The surface this antibody covers is mostly helical, with a little strand and loop alongside, and it displays a mix of arginines, tyrosines, threonines and acidic residues. It belongs to a bacterial DNA-binding transcriptional regulator of the MerR family.

Target sequence: MEYTIRQVAEMVDLTTYTLRYYEKEGLLPFIERNEHGNRIFKDNDIEWVQLVCCLRDTGMPIAEIKDYVDLCRVGDETTEQRRQIILEHKLKVEQKIEKMKQSLVKINKKLKCYNNLTIKEETDVCNPNYKIND

The binder is an antibody Fv, made of the variable domains of a heavy chain (HC) and a light chain (LC).

Starting design: VH: QVQLVQSGAEVKKPGASVKVSCKASGYNITKYAVNWMRQAPGQGLEWMGWINPQIEKITYADKFQGRVTFTLDTSISTAYMELSRLRSDDTAVYYCARDGGKDGPDSGLAIWGQGTLVTVSS VL: DVVMTQSPLSLPVTLGQPASISCRSSQSLVDDDGDTELHWYLQKPGQSPQLLIYEVSNRLSGVPDRFSGSGSGTDFTLKISRVEAEDVGVYYCMQFLEEPITFGQGTKLEIK

Co-folded model of the target and the binder:
């Protein structure tokens, strides 16, 4: 399949400006141009775009993604270096997930408070201001 | 539905700062640039710059360089424009706007906030 | 900077008659994918600008077909085939090709 830059932008929920910037910065190697100079994305290029989007969405800086892409262009001798970049990023993402899980525990406790409320006069015990009124 | 809702009108004295908020709903604020424009009473539209988190880029138009700061708070899906050392000729309606993407053409500013009047008077 | 020049700046029109607004850019607005980054907005009294026409000639969904855009390179035209009362406001062209993003001066359309 061949895709235009507009089709790709729609697929990944980005603007064409952002995709052109990614290509300019070396994050999207091997994007071909047709006889009119327009970019043509192929299925493999979509996989590259989706990878870049995933890394960006999980907080990897553009400069680090470029380093990874540069290592990919070198070939098999950089396989271990590339693995370490992805592993380190995975660990950072896991730390963020764990922090969110801990926050969710607090949110679930508050929700359980509300779900356990019974019909009572002035029963706003789940409100931090409840103690003021005794 | 994609919306941009701005903070309310402000009255400021010369020399003060103002921080206008632009709350996004219906999309992930980190996926698109937020553009800032202003319009002085009876005058045309003037681009102040943009913040694009996807490409790690902030651009301030030369006229505002050194006085304006764009920030994002992704936890509450809100963009901010702060303009410092206000002068009377900064009196204007300030707008945030976004590229269209899925909700329109991505090359135009299809989604606009309602505008925030900032009045600078002594 | 790309300079956008509109004419006329004031456009009184009789209801039901056509209107035409010209926009000229100081350089070509064609991007490296072959799209032309020229867009038209209407700002009705007391409202935010609203996108009408994107990339020269494409009407945004919901825009009446009496609005049409044309042009190429550096010369562009917005036409309204039959002006209605709801068309009153200020029309802007805008280029989105290069920073700084720039607007035309605006064309105030009024019913006379």
């Amino acid at each position: 399949m061949e895709y235009t830059i507009r089709q790709v932008a729609e697929m990944v929920d980005l603007t064409t400006y952002t995709l052109r910037y990614y290509e300019k910065e070396g994050l999207l190697p091997f994007i071909e141009r047709n006889e009119h100079g327009n970019r043509i994305f192929k299925d493999n290029d979509i996989e590259w775009v989706q990878l870049v989007c995933c890394l960006r969405d999980t907080g990897m800086p553009i400069a680090e993604i470029k380093d990874y892409v540069d290592l990919c262009r070198v070939g098999d001798e950089t396989t271990e270096q590339r693995r370490q970049i992805i592993l380190e990023h995975k660990l950072k993402v896991e730390q963020k997930i764990e922090k969110m899980k801990q926050s969710l525990v607090k949110i679930n406790k508050k929700l359980k408070c509300y779900n356990n409320l019974t019909i009572k006069e002035e029963t706003d015990v789940c409100n931090p201001n409840y103690k003021i009124n005794d | 539905q994609v919306q941009l809702v701005q903070s309310g009108a402000e009255v400021k004295k010369p020399g003060a700062s103002v921080k206008v908020s632009c709350k996004a709903s219906g999309y992930n604020i980190t996926k698109y640039a937020v553009n800032w424009m202003r319009q002085a009473p009876g005058q045309g539209l003037e681009w102040m710059g943009w913040i694009n988190p996807q490409i790690e880029k902030i651009t301030y138009a030369d006229k505002f360089q050194g006085r304006v700061t764009f920030t994002l708070d992704t936890s509450i899906s809100t963009a901010y424009m702060e303009l410092s050392r206000l002068r009377s000729d900064d009196t204007a309606v300030y707008y945030c706007a976004r590229d269209g993407g899925k909700d329109g053409p991505d090359s135009g500013l299809a989604i606009w906030g309602q505008g925030t009047l900032v009045t600078v008077s002594s | 900077d790309v300079v956008m020049t509109q004419s006329p700046l004031s456009l009184p029109v009789t209801l039901g008659q056509p209107a035409s607004i010209s926009c000229r850019s100081s350089q070509s607005l064609v991007d490296d994918d072959g799209d032309t980054e020229l867009h038209w907005y209407l700002q009705k009294p007391g409202q935010s600008p609203q996108l009408l026409i994107y990339e020269v000639s494409n009407r945004l969904s919901g825009v009446p077909d009496r609005f049409s855009g044309s042009g190429s390179g550096t010369d562009f035209t917005l036409k309204i085939s039959r002006v209605e009362a709801e068309d009153v406001g200020v029309y802007y062209c805008m280029q989105f090709l290069e920073e700084p993003i720039t607007f035309g001066q605006g064309t105030k359309l009024e019913i006379k």

Every structure here is predicted, and every shift in binding is computed rather than measured. Residues are numbered sequentially along each chain, not by an antibody scheme, and each round is compared with the best design so far.

## Round 1: HC E56Y

Does HC E56Y compromise recognition of the target? Yes, predicted recognition suffers. In CDR-H2, HC Glu56 forms a salt bridge with target Arg56, rests against target Pro61 and Ile62, and hydrogen-bonds to the backbone of that isoleucine. Tyrosine cannot be placed with confidence, so its contacts are unknown, but a neutral ring has no way to keep the salt bridge. The starting design stays.

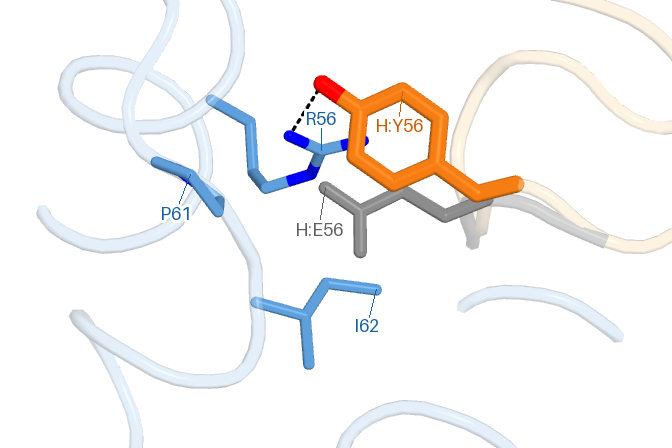
HC E56Y, with the old side chain in gray, the new one in orange, and target Arg56, Pro61 and Ile62 in blue. Throughout, dashed lines are the polar contacts of just the one model drawn; the discussion ignores those that don't recur across predictions.

## Round 2: LC D33Y

What would you expect from LC D33Y? Expect weaker binding, according to the model. LC Asp33, in CDR-L1, lies against target Ile5 and forms salt bridges with target Arg20 and Arg39. Where the tyrosine would sit is uncertain. A small acid shared between arginines is probably hard to replace with a bulky, uncharged group, and the aspartate is kept.

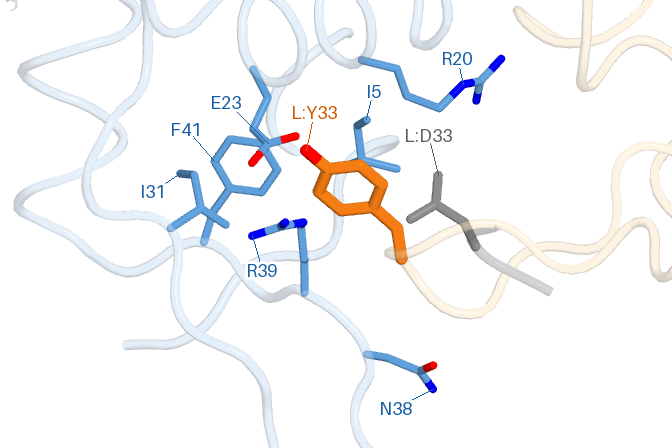
LC D33Y, with target residues including Ile5, Arg20 and Arg39.

## Round 3: HC E56F

If the best design so far acquires HC E56F, which way does binding move? Downward, and by a large margin in the prediction. Phenylalanine has neither the charge to pair with target Arg56 nor a polar group to meet the backbone of target Ile62. Its position is unresolved, so the contacts cannot say why it fares worse than tyrosine. The change is dropped.

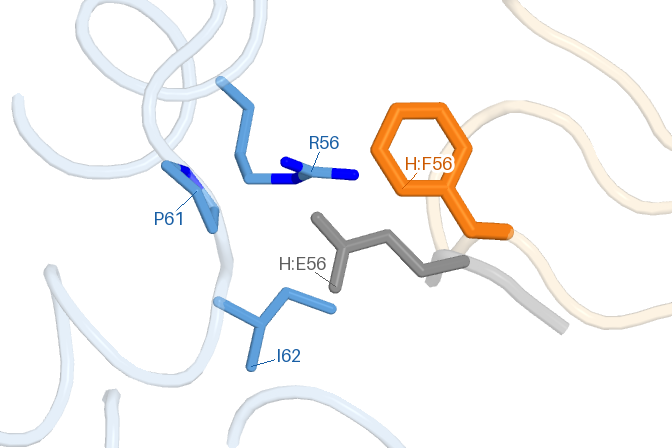
HC E56F beside target Arg56, Pro61 and Ile62.

## Round 4: HC E56M

Does HC E56M impair recognition of the target? Yes, the model predicts weaker recognition. Methionine is flexible and much closer to glutamate in shape, yet it too has no reliable placement near target Arg56. This suggests that ring bulk is not the whole problem and that the missing carboxylate matters. HC Glu56 remains.

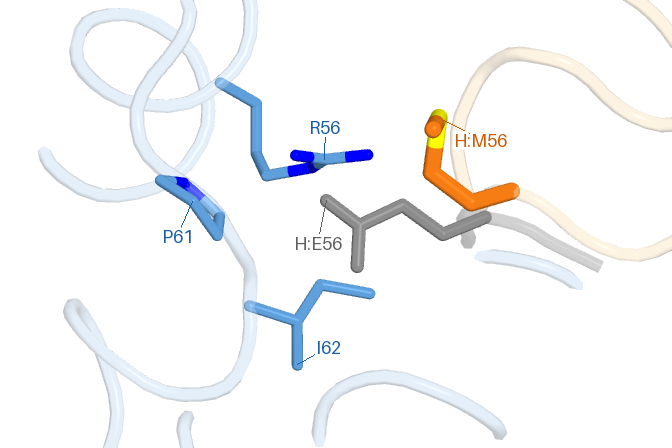
HC E56M near target Arg56, Pro61 and Ile62.

## Round 5: HC E56W

What should happen if the binder carries HC E56W? Binding is expected to weaken. Tryptophan offers plenty of surface that could in principle cover target Pro61 and Ile62, but no dependable arrangement emerges. Like the other replacements here, it removes the negative charge, which is the simplest shared explanation. The starting design still stands.

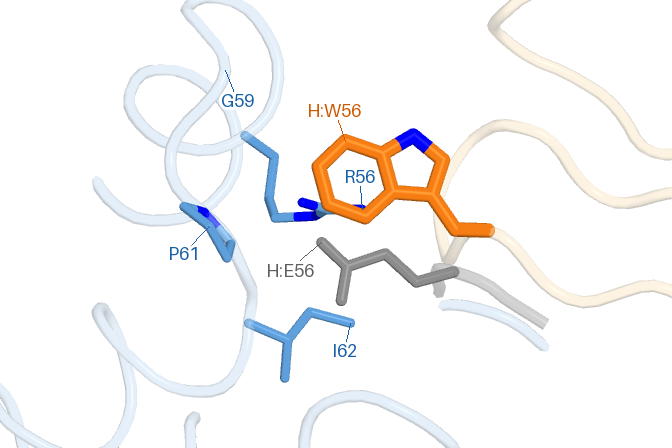
HC E56W with target Arg56, Gly59, Pro61 and Ile62.

## Round 6: HC Y32R

Suppose the design takes on HC Y32R: where does binding go? Upward, the model predicts. In CDR-H1, HC Tyr32 hydrogen-bonds to target Asp13 and touches target Thr15. Arginine instead makes a salt bridge with that aspartate and leans on target Leu14.

Elsewhere, HC Lys31 loses touch with target Asp13, and HC Asp106 gives up packing and a hydrogen bond at target Thr16. The new charge pair is a tempting explanation for the net gain, though removing the tyrosine could also be what helps. HC Y32R is carried forward.

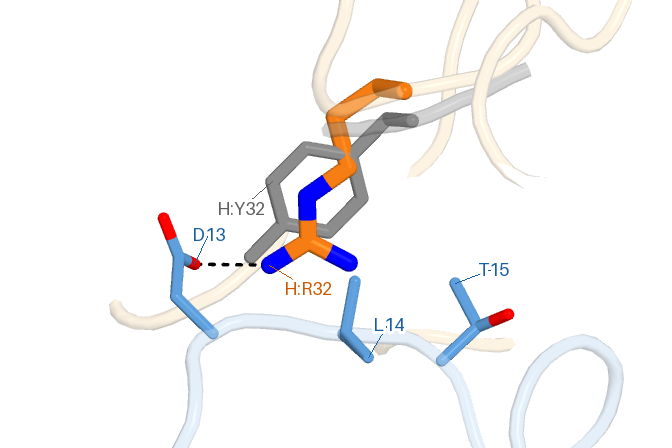
HC Y32R beside target Asp13, Leu14 and Thr15.

## Round 7: HC R32N

Does HC R32N compromise recognition? No, predicted recognition is about the same. The salt bridge to target Asp13 and the contact with target Leu14 disappear, and the shorter asparagine makes no lasting contact in their place.

This puts the previous round in a different light. If asparagine does about as well as arginine, the gain may owe more to losing tyrosine than to forming a salt bridge. With no improvement on offer, HC Arg32 stays.

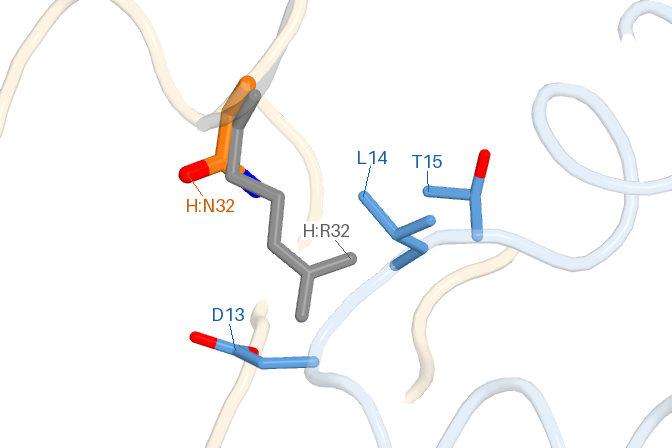
HC R32N near target Asp13, Leu14 and Thr15.

## Round 8: HC K102T

What would you expect HC K102T to do? Expect roughly unchanged binding in the model. HC Lys102, in CDR-H3, touches target Asp13 without forming a salt bridge, and threonine only grazes it. The lysine's contact appears to contribute little, despite the opposite charges. The change is not taken up.

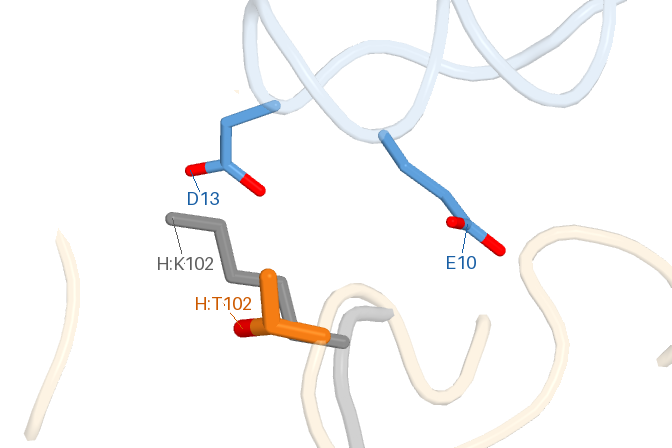
HC K102T with target Glu10 and Asp13.

## Round 9: LC D35F

If LC D35F is added, which direction does binding take? Upward, by the computed estimate. LC Asp35, in CDR-L1, forms a salt bridge with target Arg6, whereas phenylalanine lies against the same residue.

Aromatic rings can pair well with arginine's flat, charged tip, and they cost less to strip of water than a carboxylate does. Target Arg6 also has acidic partners in LC Glu55 and HC Asp106, so a ring may add more than another acid. LC D35F joins HC Y32R.

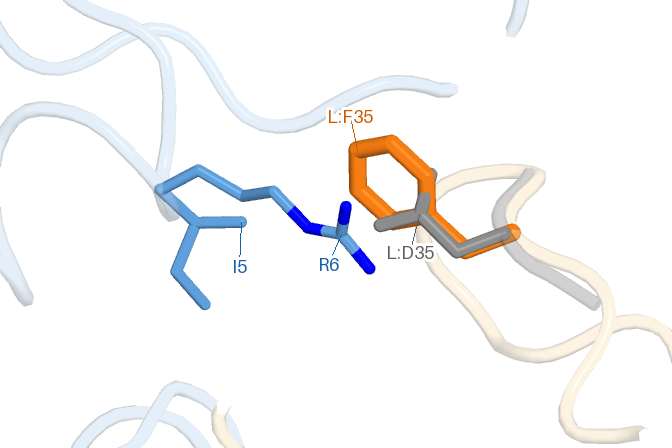
LC D35F beside target Ile5 and Arg6.

## Round 10: HC Q54E

Does HC Q54E hurt recognition of the target? No, it is essentially unaffected in the prediction. HC Gln54, in CDR-H2, touches target Leu14, hydrogen-bonds to target Tyr22, and uses its backbone to bond with target Tyr22 and Arg56. Glutamate keeps all of this and adds packing against the tyrosine, but it brings a negative charge close to target Asp57. The two effects may cancel, and the glutamine is retained.

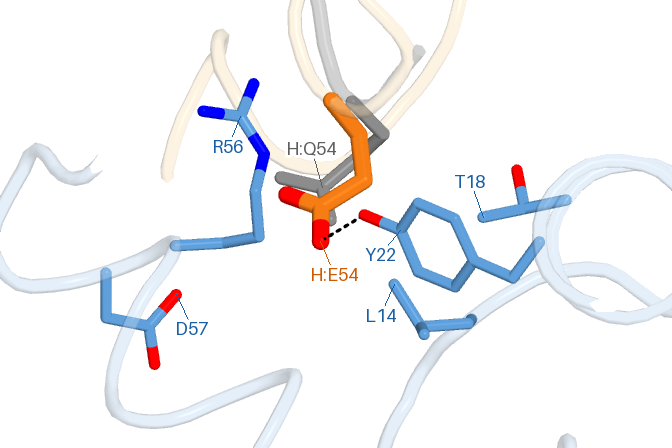
HC Q54E among target Leu14, Thr18, Tyr22, Arg56 and Asp57.

## Round 11: LC D32I

What is the likely result of LC D32I? Binding is predicted to weaken. LC Asp32, in CDR-L1, forms a salt bridge with target Arg39, while isoleucine merely brushes target Arg20, Arg33 and Arg39. As at neighbouring LC position 33, this arginine cluster seems to prefer an acid to an uncharged substitute. The aspartate stays.

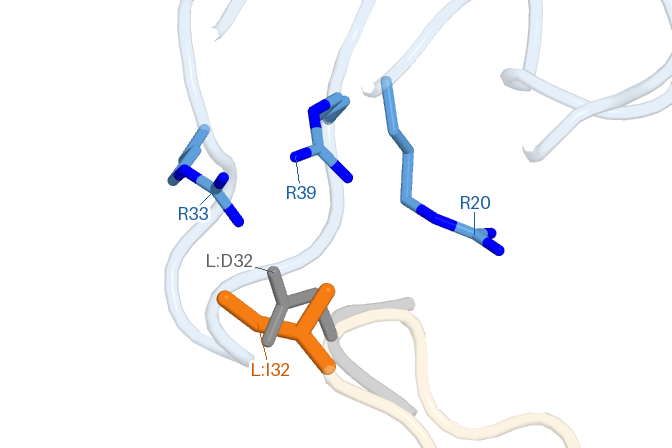
LC D32I with target Arg20, Arg33 and Arg39.

## Round 12: LC F35Y

Imagine the best design so far with LC F35Y: which way would binding move? Probably nowhere, as the prediction stays flat. Tyrosine rests against target Arg6 just as phenylalanine does, and its hydroxyl picks up no new bond. The ring they share looks like the useful part, and LC Phe35 is kept.

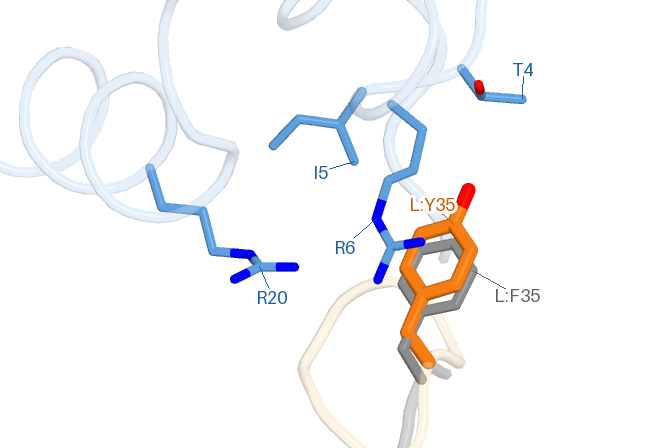
LC F35Y near target Thr4, Ile5, Arg6 and Arg20.

## Round 13: HC D99E

Does HC D99E compromise recognition? No, predicted recognition improves. HC Asp99, in CDR-H3, hardly reaches target Thr15. Glutamate carries the same charge one carbon farther out, and it both packs against that threonine and hydrogen-bonds to it.

Nearby, HC Lys31 regains contact with target Asp13 and HC Arg32 bonds to that residue's backbone, while HC Asp106 loses its contact with target Thr15. Extra reach is the likely benefit, perhaps helped by these adjustments. HC D99E is carried forward.

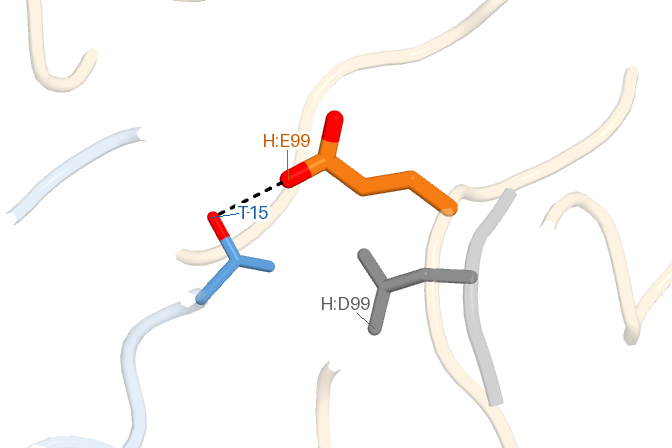
HC D99E beside target Thr15.

## Round 14: HC D106P

What would you expect from HC D106P? Expect about the same binding, the model says. HC Asp106, in CDR-H3, forms a salt bridge with target Arg6 and hydrogen-bonds to the side chain and backbone of target Thr16. Proline keeps only a packing contact with the arginine. The contacts do not explain why losing so much costs so little. The aspartate remains.

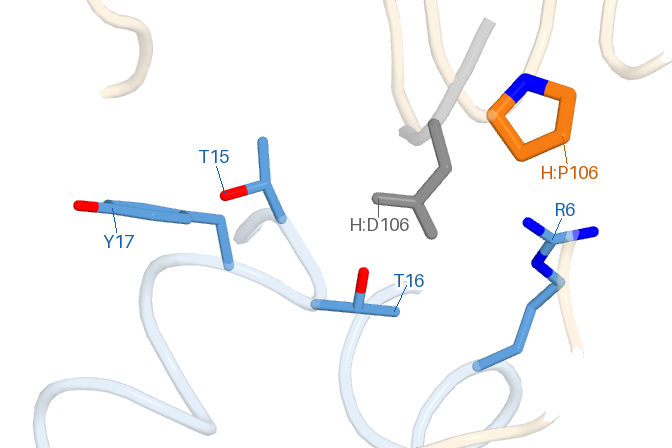
HC D106P with target Arg6, Thr15, Thr16 and Tyr17.

## The resulting design

The best design of the series combines HC Y32R/D99E with LC D35F. It is predicted to bind far better than the start, with moderate confidence in the modelled interface.

Final design: VH: QVQLVQSGAEVKKPGASVKVSCKASGYNITKRAVNWMRQAPGQGLEWMGWINPQIEKITYADKFQGRVTFTLDTSISTAYMELSRLRSDDTAVYYCAREGGKDGPDSGLAIWGQGTLVTVSS VL: DVVMTQSPLSLPVTLGQPASISCRSSQSLVDDDGFTELHWYLQKPGQSPQLLIYEVSNRLSGVPDRFSGSGSGTDFTLKISRVEAEDVGVYYCMQFLEEPITFGQGTKLEIK

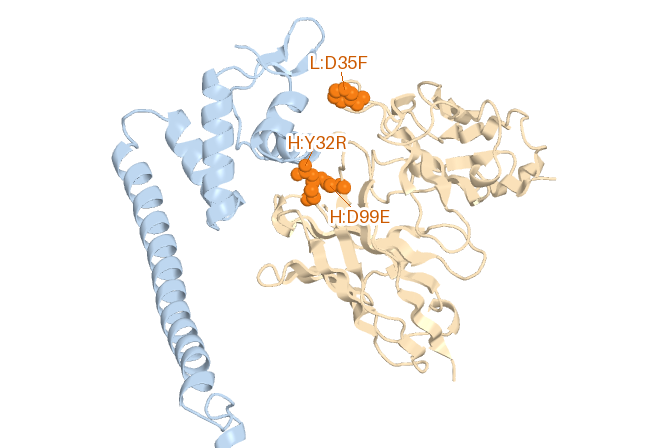
The whole final complex, with the target in pale blue, the binder in pale orange, and the side chains changed by HC Y32R/D99E and LC D35F as orange spheres.

## What this target wants

Above all, the predictions favor acids facing particular arginines: HC Glu56 at target Arg56, LC Asp32 at target Arg39, and LC Asp33 between target Arg20 and Arg39. Target Arg6 is different. With other acids already nearby, it is better served at LC position 35 by a ring, either phenylalanine or tyrosine.

Along the target loop from Asp13 to Thr15, the model prefers glutamate's reach at HC position 99. At HC position 32 it prefers arginine to tyrosine, with asparagine about as good. HC Trp50 and Ile55 cover the target's tyrosine patch, though no round tests them, and HC positions 54, 102 and 106 each tolerate the one substitute tried.

The thing to avoid, by these predictions, is trading the acids at HC 56, LC 32 or LC 33 for aromatic or hydrophobic side chains, especially phenylalanine at HC 56.